A binder for this site on a bacterial YkgJ family cysteine cluster protein must cover a tryptophan and an isoleucine that lie among aspartates, glutamates and a few basic side chains. The chemical problem is to bury nonpolar surface without leaving the surrounding charges short of partners.

Target sequence: MAYDPEMIQPKRKQPAASEIETDLSRIQRFSQEHDDENWEFRSWLKQNAPDNIDGIVEALSQKYFSLIDCTQCANCCRSLQTEFKKSELHAIAKTLGQSMEAFEKQFMSEGMVNPPCPMLDGKLCTIYENRPEVCRSFPHLEQPGFTTRLIGVIDNVAICPIAFNAFEELKTKLGWLQGRHNRQH

Starting minibinder, 63 residues: MDEVLRNPALLRIYERLKTPEAREEFLELLRIPDGDAARLREAYRSFKARYGHFFQSVFRQFA

Predicted starting complex, target first:
Amino acid sequence: MAYDPEMIQPKRKQPAASEIETDLSRIQRFSQEHDDENWEFRSWLKQNAPDNIDGIVEALSQKYFSLIDCTQCANCCRSLQTEFKKSELHAIAKTLGQSMEAFEKQFMSEGMVNPPCPMLDGKLCTIYENRPEVCRSFPHLEQPGFTTRLIGVIDNVAICPIAFNAFEELKTKLGWLQGRHNRQH
Amino acid sequence: MDEVLRNPALLRIYERLKTPEAREEFLELLRIPDGDAARLREAYRSFKARYGHFFQSVFRQFA
Repeated sequence: MAYDPEMIQPKRKQPAASEIETDLSRIQRFSQEHDDENWEFRSWLKQNAPDNIDGIVEALSQKYFSLIDCTQCANCCRSLQTEFKKSELHAIAKTLGQSMEAFEKQFMSEGMVNPPCPMLDGKLCTIYENRPEVCRSFPHLEQPGFTTRLIGVIDNVAICPIAFNAFEELKTKLGWLQGRHNRQH
Repeated sequence: MDEVLRNPALLRIYERLKTPEAREEFLELLRIPDGDAARLREAYRSFKARYGHFFQSVFRQFA
């Protein structure tokens, strides 16, 4: 048995490469080059976002979570200080066989866990299925009140392929990017 | 101040800033009109450079 039709790209069905960007250097560079644009879009969203903006963004987030494998990225785990709930910190310290005092001294500053995250092994979070709440919700696109969180969203766009692609598609989906291009010509 | 008290995320950030100076810079950032995108962007990037490394996950999640 060499070939199973249901296995022709069932697990590896990749969207066309031209449909998403996952290169972290290109995402960072693009975000830096378009930082003015992103803040203009924020201003426009706060005044013009449709009433169902949270649903639109949720759908975009779910789309890109289905296309992008966080266990192949780990950029947020490697680069961000992150604040976990106390119960989550206790669970992590216990997994590592440490007292909370030892864990705090070794891995934390100012109440936050320093990168790279101690639960990371290569690019894999060793507790991925039981991630702290903040890690499960990252890049925070699906929380209610999208337009009240746009500063944080813009920061996340620069480091997270899911946020980057969702945010760029949102500009097109709302017609904003086309309208901006027309105003600049 | 009323805007900060009405927004749990902004209050969370405010409470984490340890000095009156940092808190005042945050409040001044919030006074910049949303429509003044260039000024707000510059002020936020400057504020983040000075203070953001202590509270970045709160900004990223709630602000």

All structures and binding effects here come from computation, not measurement. Mutations are always in the binder, and each mutant is built on and compared with the reference, the best design so far.

With histidine in place of Tyr44, methionine in place of Phe54 and threonine in place of Ser57, the predicted consequence is preserved binding. In helix 3, His44 still lies against target Trp39 and Ile151 and hydrogen-bonds to target Asp155. In helix 4, Thr57 keeps the bond to the backbone of target Glu83. These conserved roles may explain the tolerance, although some contacts elsewhere lapse. The starting design remains the reference.

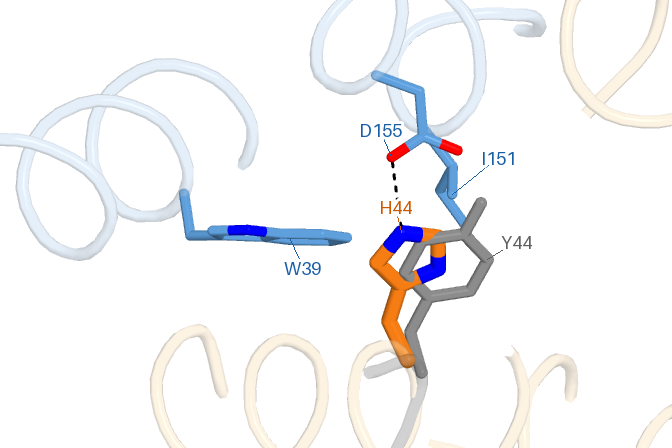
Histidine in place of Tyr44 beside target Trp39, Ile151 and Asp155, with the old side chain gray, the new orange and the target's residues blue. In every panel, a dashed line is a polar contact in that particular model; the text goes by what most predictions agree on, which may be fewer bonds.

The mutant with isoleucine in place of both Arg41 and Lys48 and lysine in place of Arg60 loses much predicted strength against the reference. The original residues pair with target Asp35 and Asp155 and hydrogen-bond to target Asn156. The mutant cannot be placed reliably, so its contacts cannot tell us which loss matters.

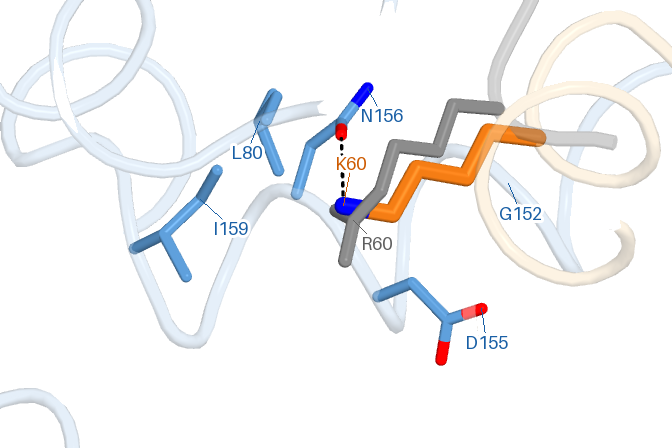
Lysine in place of Arg60, with target Leu80, Asp155 and Asn156.

Introduced into the reference, glutamate in place of Leu40 and asparagine in place of Phe54 produce no net change in computed binding. Glu40 still rests on target Trp39 and takes over the salt bridge to target Arg42 from binder Asp34, plausibly an even exchange. Neither mutation is kept.

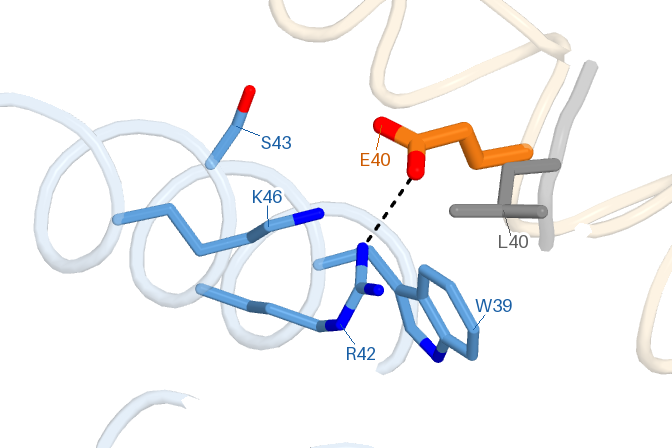
Glutamate in place of Leu40, with target Trp39 and Arg42.

Lysine in place of Arg16, aspartate in place of Arg45, leucine in place of Phe62 and proline in place of Ala63 compromise the expected affinity. Arg45 bridges from helix 3 to target Asp35 and Asp155, whereas Asp45 brings a like charge near the former. Pro63, lacking an amide hydrogen, gives up the backbone bond to target Ile151. Either change could contribute.

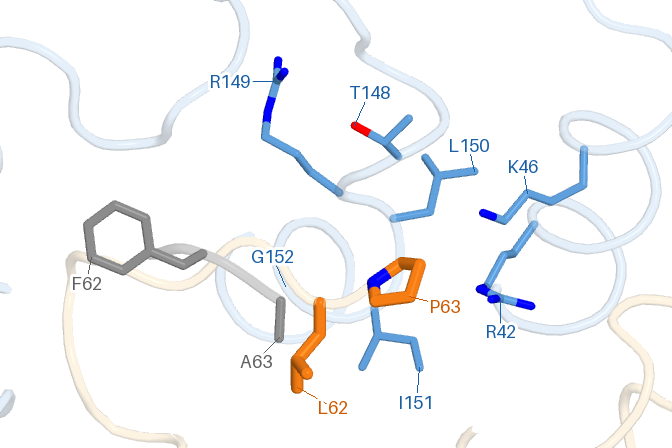
Proline in place of Ala63 and leucine in place of Phe62 near target Arg149 and Ile151, with the old binder laid onto the new pose.

In simulations, the mutant with proline in place of both Asp34 and Phe62, arginine in place of Ala37 and asparagine in place of Gln61 is predicted to bind far less favorably than the reference. No dependable pose emerges. Possible causes include removing Asp34's salt bridges to target Arg42 and Lys46, crowding target Trp39 and disrupting helix 4 with proline.

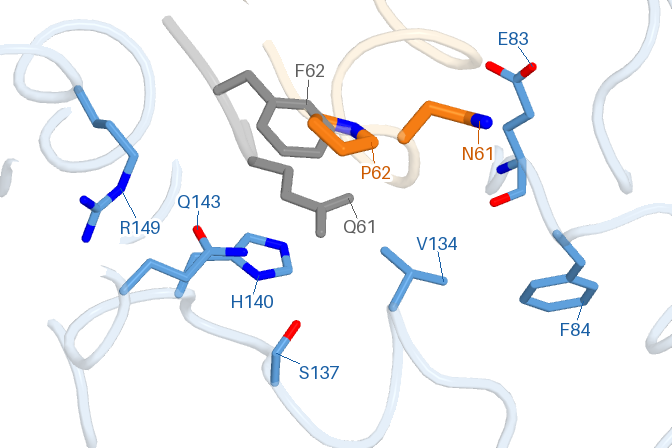
Asparagine in place of Gln61 and proline in place of Phe62, laid onto the earlier pose near target His140 and Arg149.

Proline in place of Ala37, glutamate in place of Gln56, tyrosine in place of Phe62 and leucine in place of Ala63 make for a better predicted binder. Pro37, in helix 3, adds target Ser43 to its contacts with target Trp39 and Glu40. The terminal Leu63 trades a backbone bond for nonpolar packing against target Ile151. Glu56 and Tyr62 only graze the target, so improved packing is a likely explanation, though no mutation is isolated. All four enter the reference.

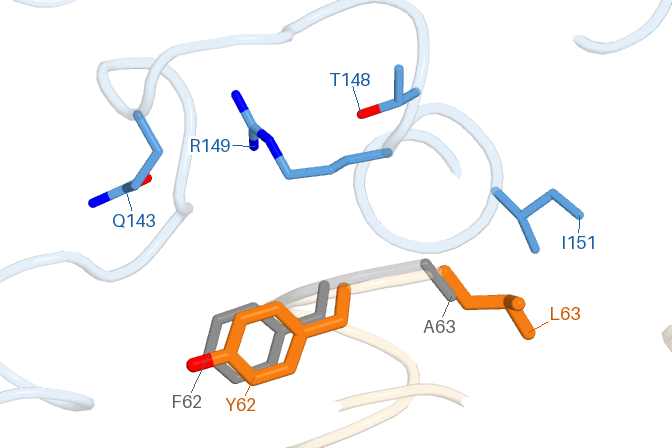
Leucine in place of Ala63 and tyrosine in place of Phe62, with target Thr148, Arg149 and Ile151.

With tyrosine in place of Arg16, alanine in place of Pro37, phenylalanine in place of Tyr44 and methionine in place of Arg45, the modelled consequence is weakened binding. Arg16's salt bridge to target Glu83 disappears, as do those of Arg45. Phe44 still covers target Trp39 and Ile151 but has no hydroxyl for target Asp155. The acidic surface loses several partners, which probably accounts for the decline.

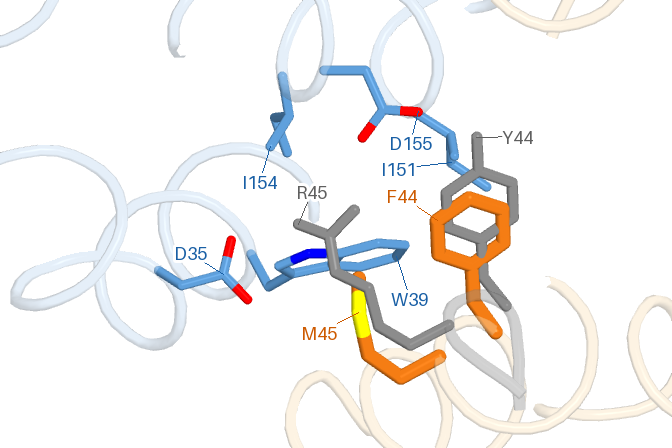
Phenylalanine in place of Tyr44 and methionine in place of Arg45, with target Asp35, Trp39 and Asp155.

The mutant with lysine in place of Leu10, isoleucine in place of Leu40 and arginine in place of Gln61 gains predicted strength over the reference. Lys10 reaches from helix 1 to hydrogen-bond with the backbone of target Thr148, where leucine has no lasting contact. Ile40 stays on target Trp39, and Arg61 stays on target His140 while adding a salt bridge to target Glu133. The new bonds apparently outweigh salt bridges lost by binder Arg12 and Asp34. All three mutations carry forward.

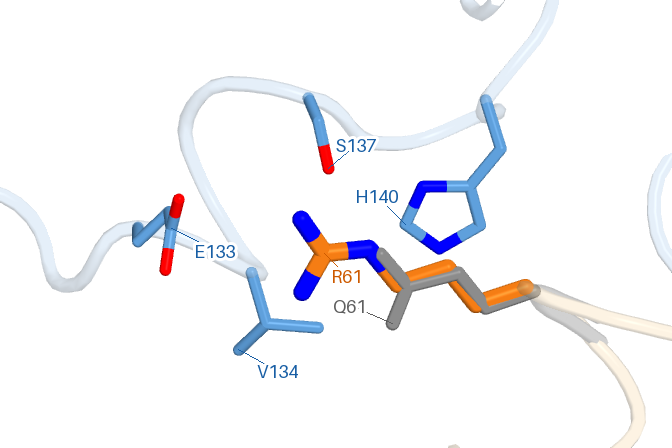
Arginine in place of Gln61, with target Glu133 and His140.

Introduced into this reference, proline in place of Asp34, asparagine in place of Arg41, methionine in place of Arg60 and serine in place of Arg61 produce a large loss in computed binding. Pro34 retains its predecessor's contacts, but salt bridges to target Asp35, Asp36 and Glu133 vanish, along with Arg60's hydrogen bonds to target Asp155 and Asn156. New hydrogen bonds from the neutral Asn41 and Ser61 seem poor compensation.

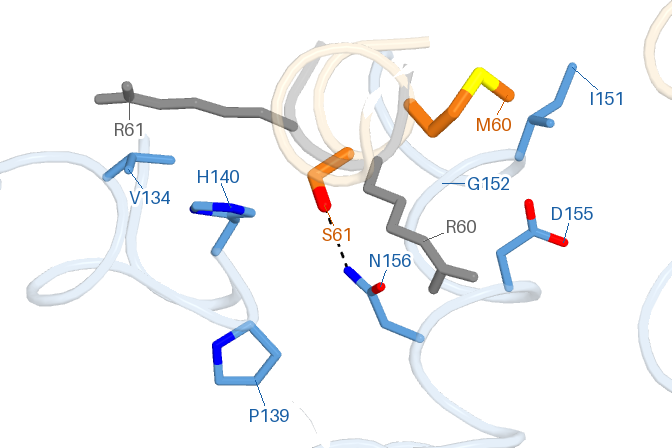
Methionine in place of Arg60 and serine in place of Arg61, with target His140, Asp155 and Asn156.

Tyrosine in place of Arg41 and asparagine in place of Arg61 severely compromise the expected affinity. Tyr41 hydrogen-bonds to target Asp35 and Asn61 touches target His140, but both positions lose their salt bridges, as does binder Arg45. Contact alone does not appear to replace charge pairing here.

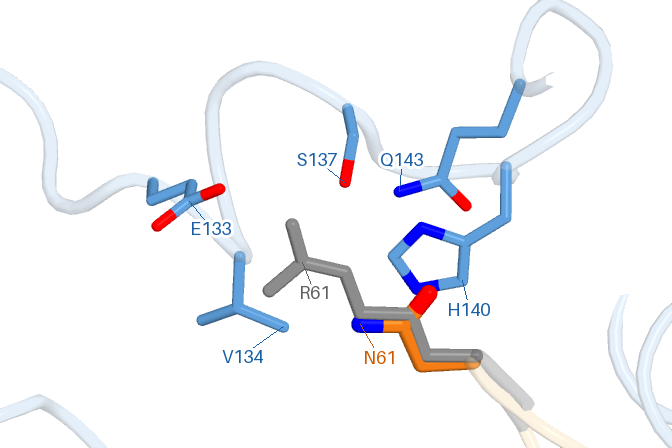
Asparagine in place of Arg61, with target Glu133 and His140.

In simulations, the mutant with alanine in place of Pro37, glycine in place of Arg45 and isoleucine in place of Leu63 is predicted to bind less favorably than the reference. Ile63 still meets target Ile151, but Ala37 covers less of the target than proline. Gly45 abandons target Asp35 and may also loosen helix 3.

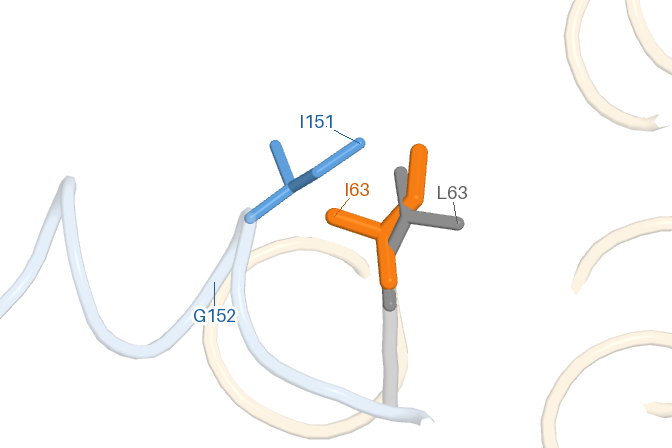
Isoleucine in place of Leu63, with target Ile151 and Gly152.

Serine in place of His53 and glycine in place of Phe54 make for a better predicted binder. In the old loop, His53 hardly reaches the target and Phe54 leans on target Glu110. Now Ser53 and the backbone of Gly54 both hydrogen-bond to that glutamate, which probably prefers polar partners to an aromatic ring. Both mutations join the reference.

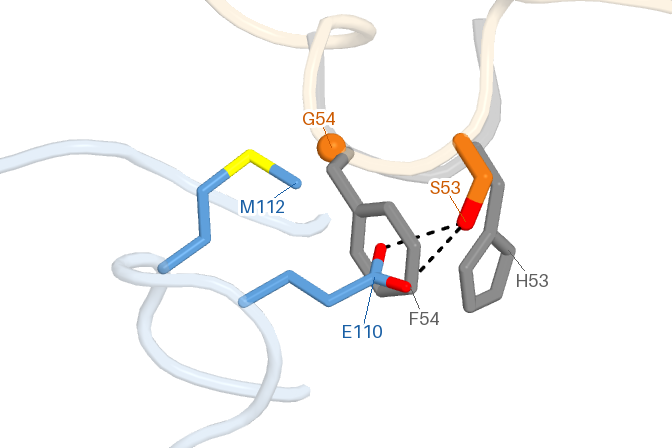
Glycine in place of Phe54 and serine in place of His53, with target Glu110 and Met112.

With serine in place of Lys10, valine in place of Ile40 and arginine in place of Tyr62, the modelled consequence is preserved binding. Val40 still sits on target Trp39, and position 62 remains peripheral. Ser10 drops the bond to target Thr148, suggesting that it is dispensable. The reference stands.

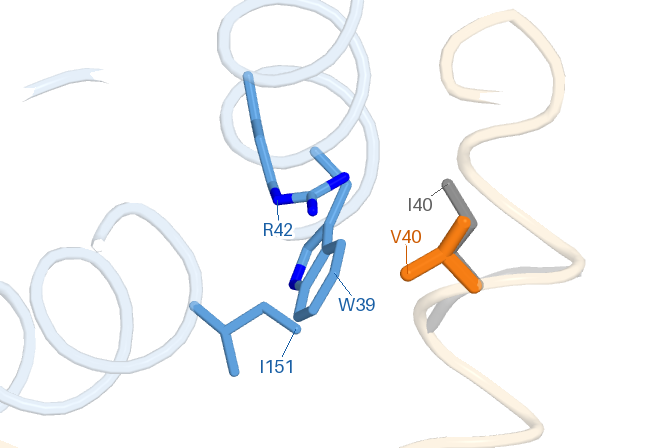
Valine in place of Ile40, with target Trp39, Arg42 and Ile151.

The mutant with proline in place of Ser53, phenylalanine in place of Gly54 and glutamine in place of Arg61 loses predicted strength against the reference. The loop's hydrogen bonds to target Glu110 go, binder Ser57 releases target Glu83, and Gln61 cannot form the salt bridge to target Glu133. This mutant alone cannot separate those effects.

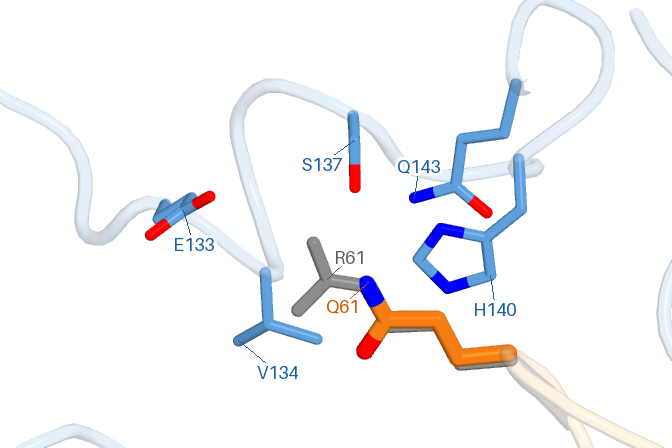
Glutamine in place of Arg61, with target Glu133 and His140.

Introduced into the reference, arginine in place of Lys48 and glutamine in place of Arg61 produce no net change in computed binding. Arg48 keeps the salt bridge to target Asp155, while Gln61 leaves target Glu133 and lies against target His140 and Gln143. Unless Arg48 masks a cost, the preceding mutant's loss probably stems mainly from its loop mutations. Neither mutation is kept.

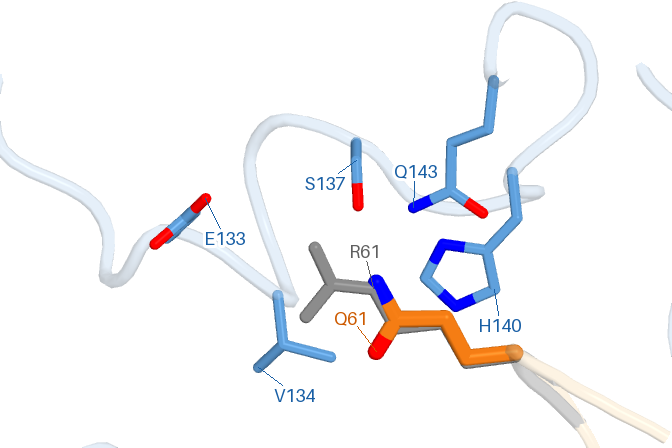
Glutamine in place of Arg61, with target Glu133, His140 and Gln143.

The best design overall carries Lys10, Pro37, Ile40, Ser53, Gly54, Glu56, Arg61, Tyr62 and Leu63. Its interface is modelled with confidence, and it is predicted to bind far better than the starting design.

Final sequence: MDEVLRNPAKLRIYERLKTPEAREEFLELLRIPDGDPARIREAYRSFKARYGSGFESVFRRYL

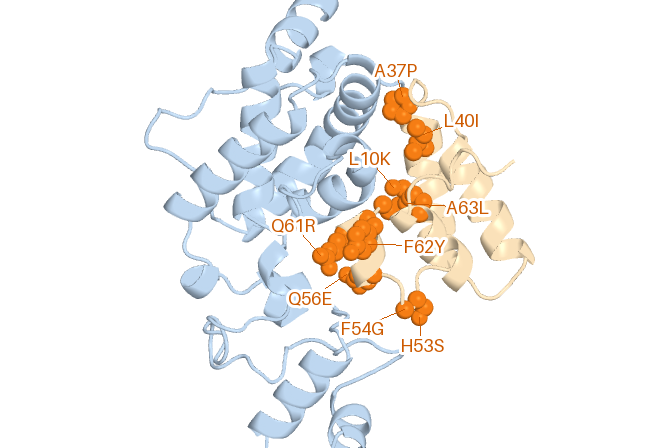
The final complex, with the target pale blue, the binder pale orange and side chains that differ from the start as orange spheres.

The predictions favor positive charge and hydrogen-bond donors facing the target's acids: Arg41 and Arg45 at target Asp35, lysine or arginine at position 48 beside target Asp155, and Arg60 at target Asp155 and Asn156. Arg61 pairs with target Glu133, although glutamine serves about as well alongside Arg48. Near target Glu110, they favor a small, hydrogen-bonding Ser53–Gly54 loop.

For packing on target Trp39 and Ile151, the favored design uses Pro37, an aliphatic residue at the tolerant position 40, a hydrogen-bonding ring at 44, and Leu63. The main things to avoid are replacing the binder's arginines at 41, 45 or 60 and removing the loop's hydrogen bonds. Every mutant that does so is predicted to bind worse, though always in company with other mutations, so each position's share remains an inference.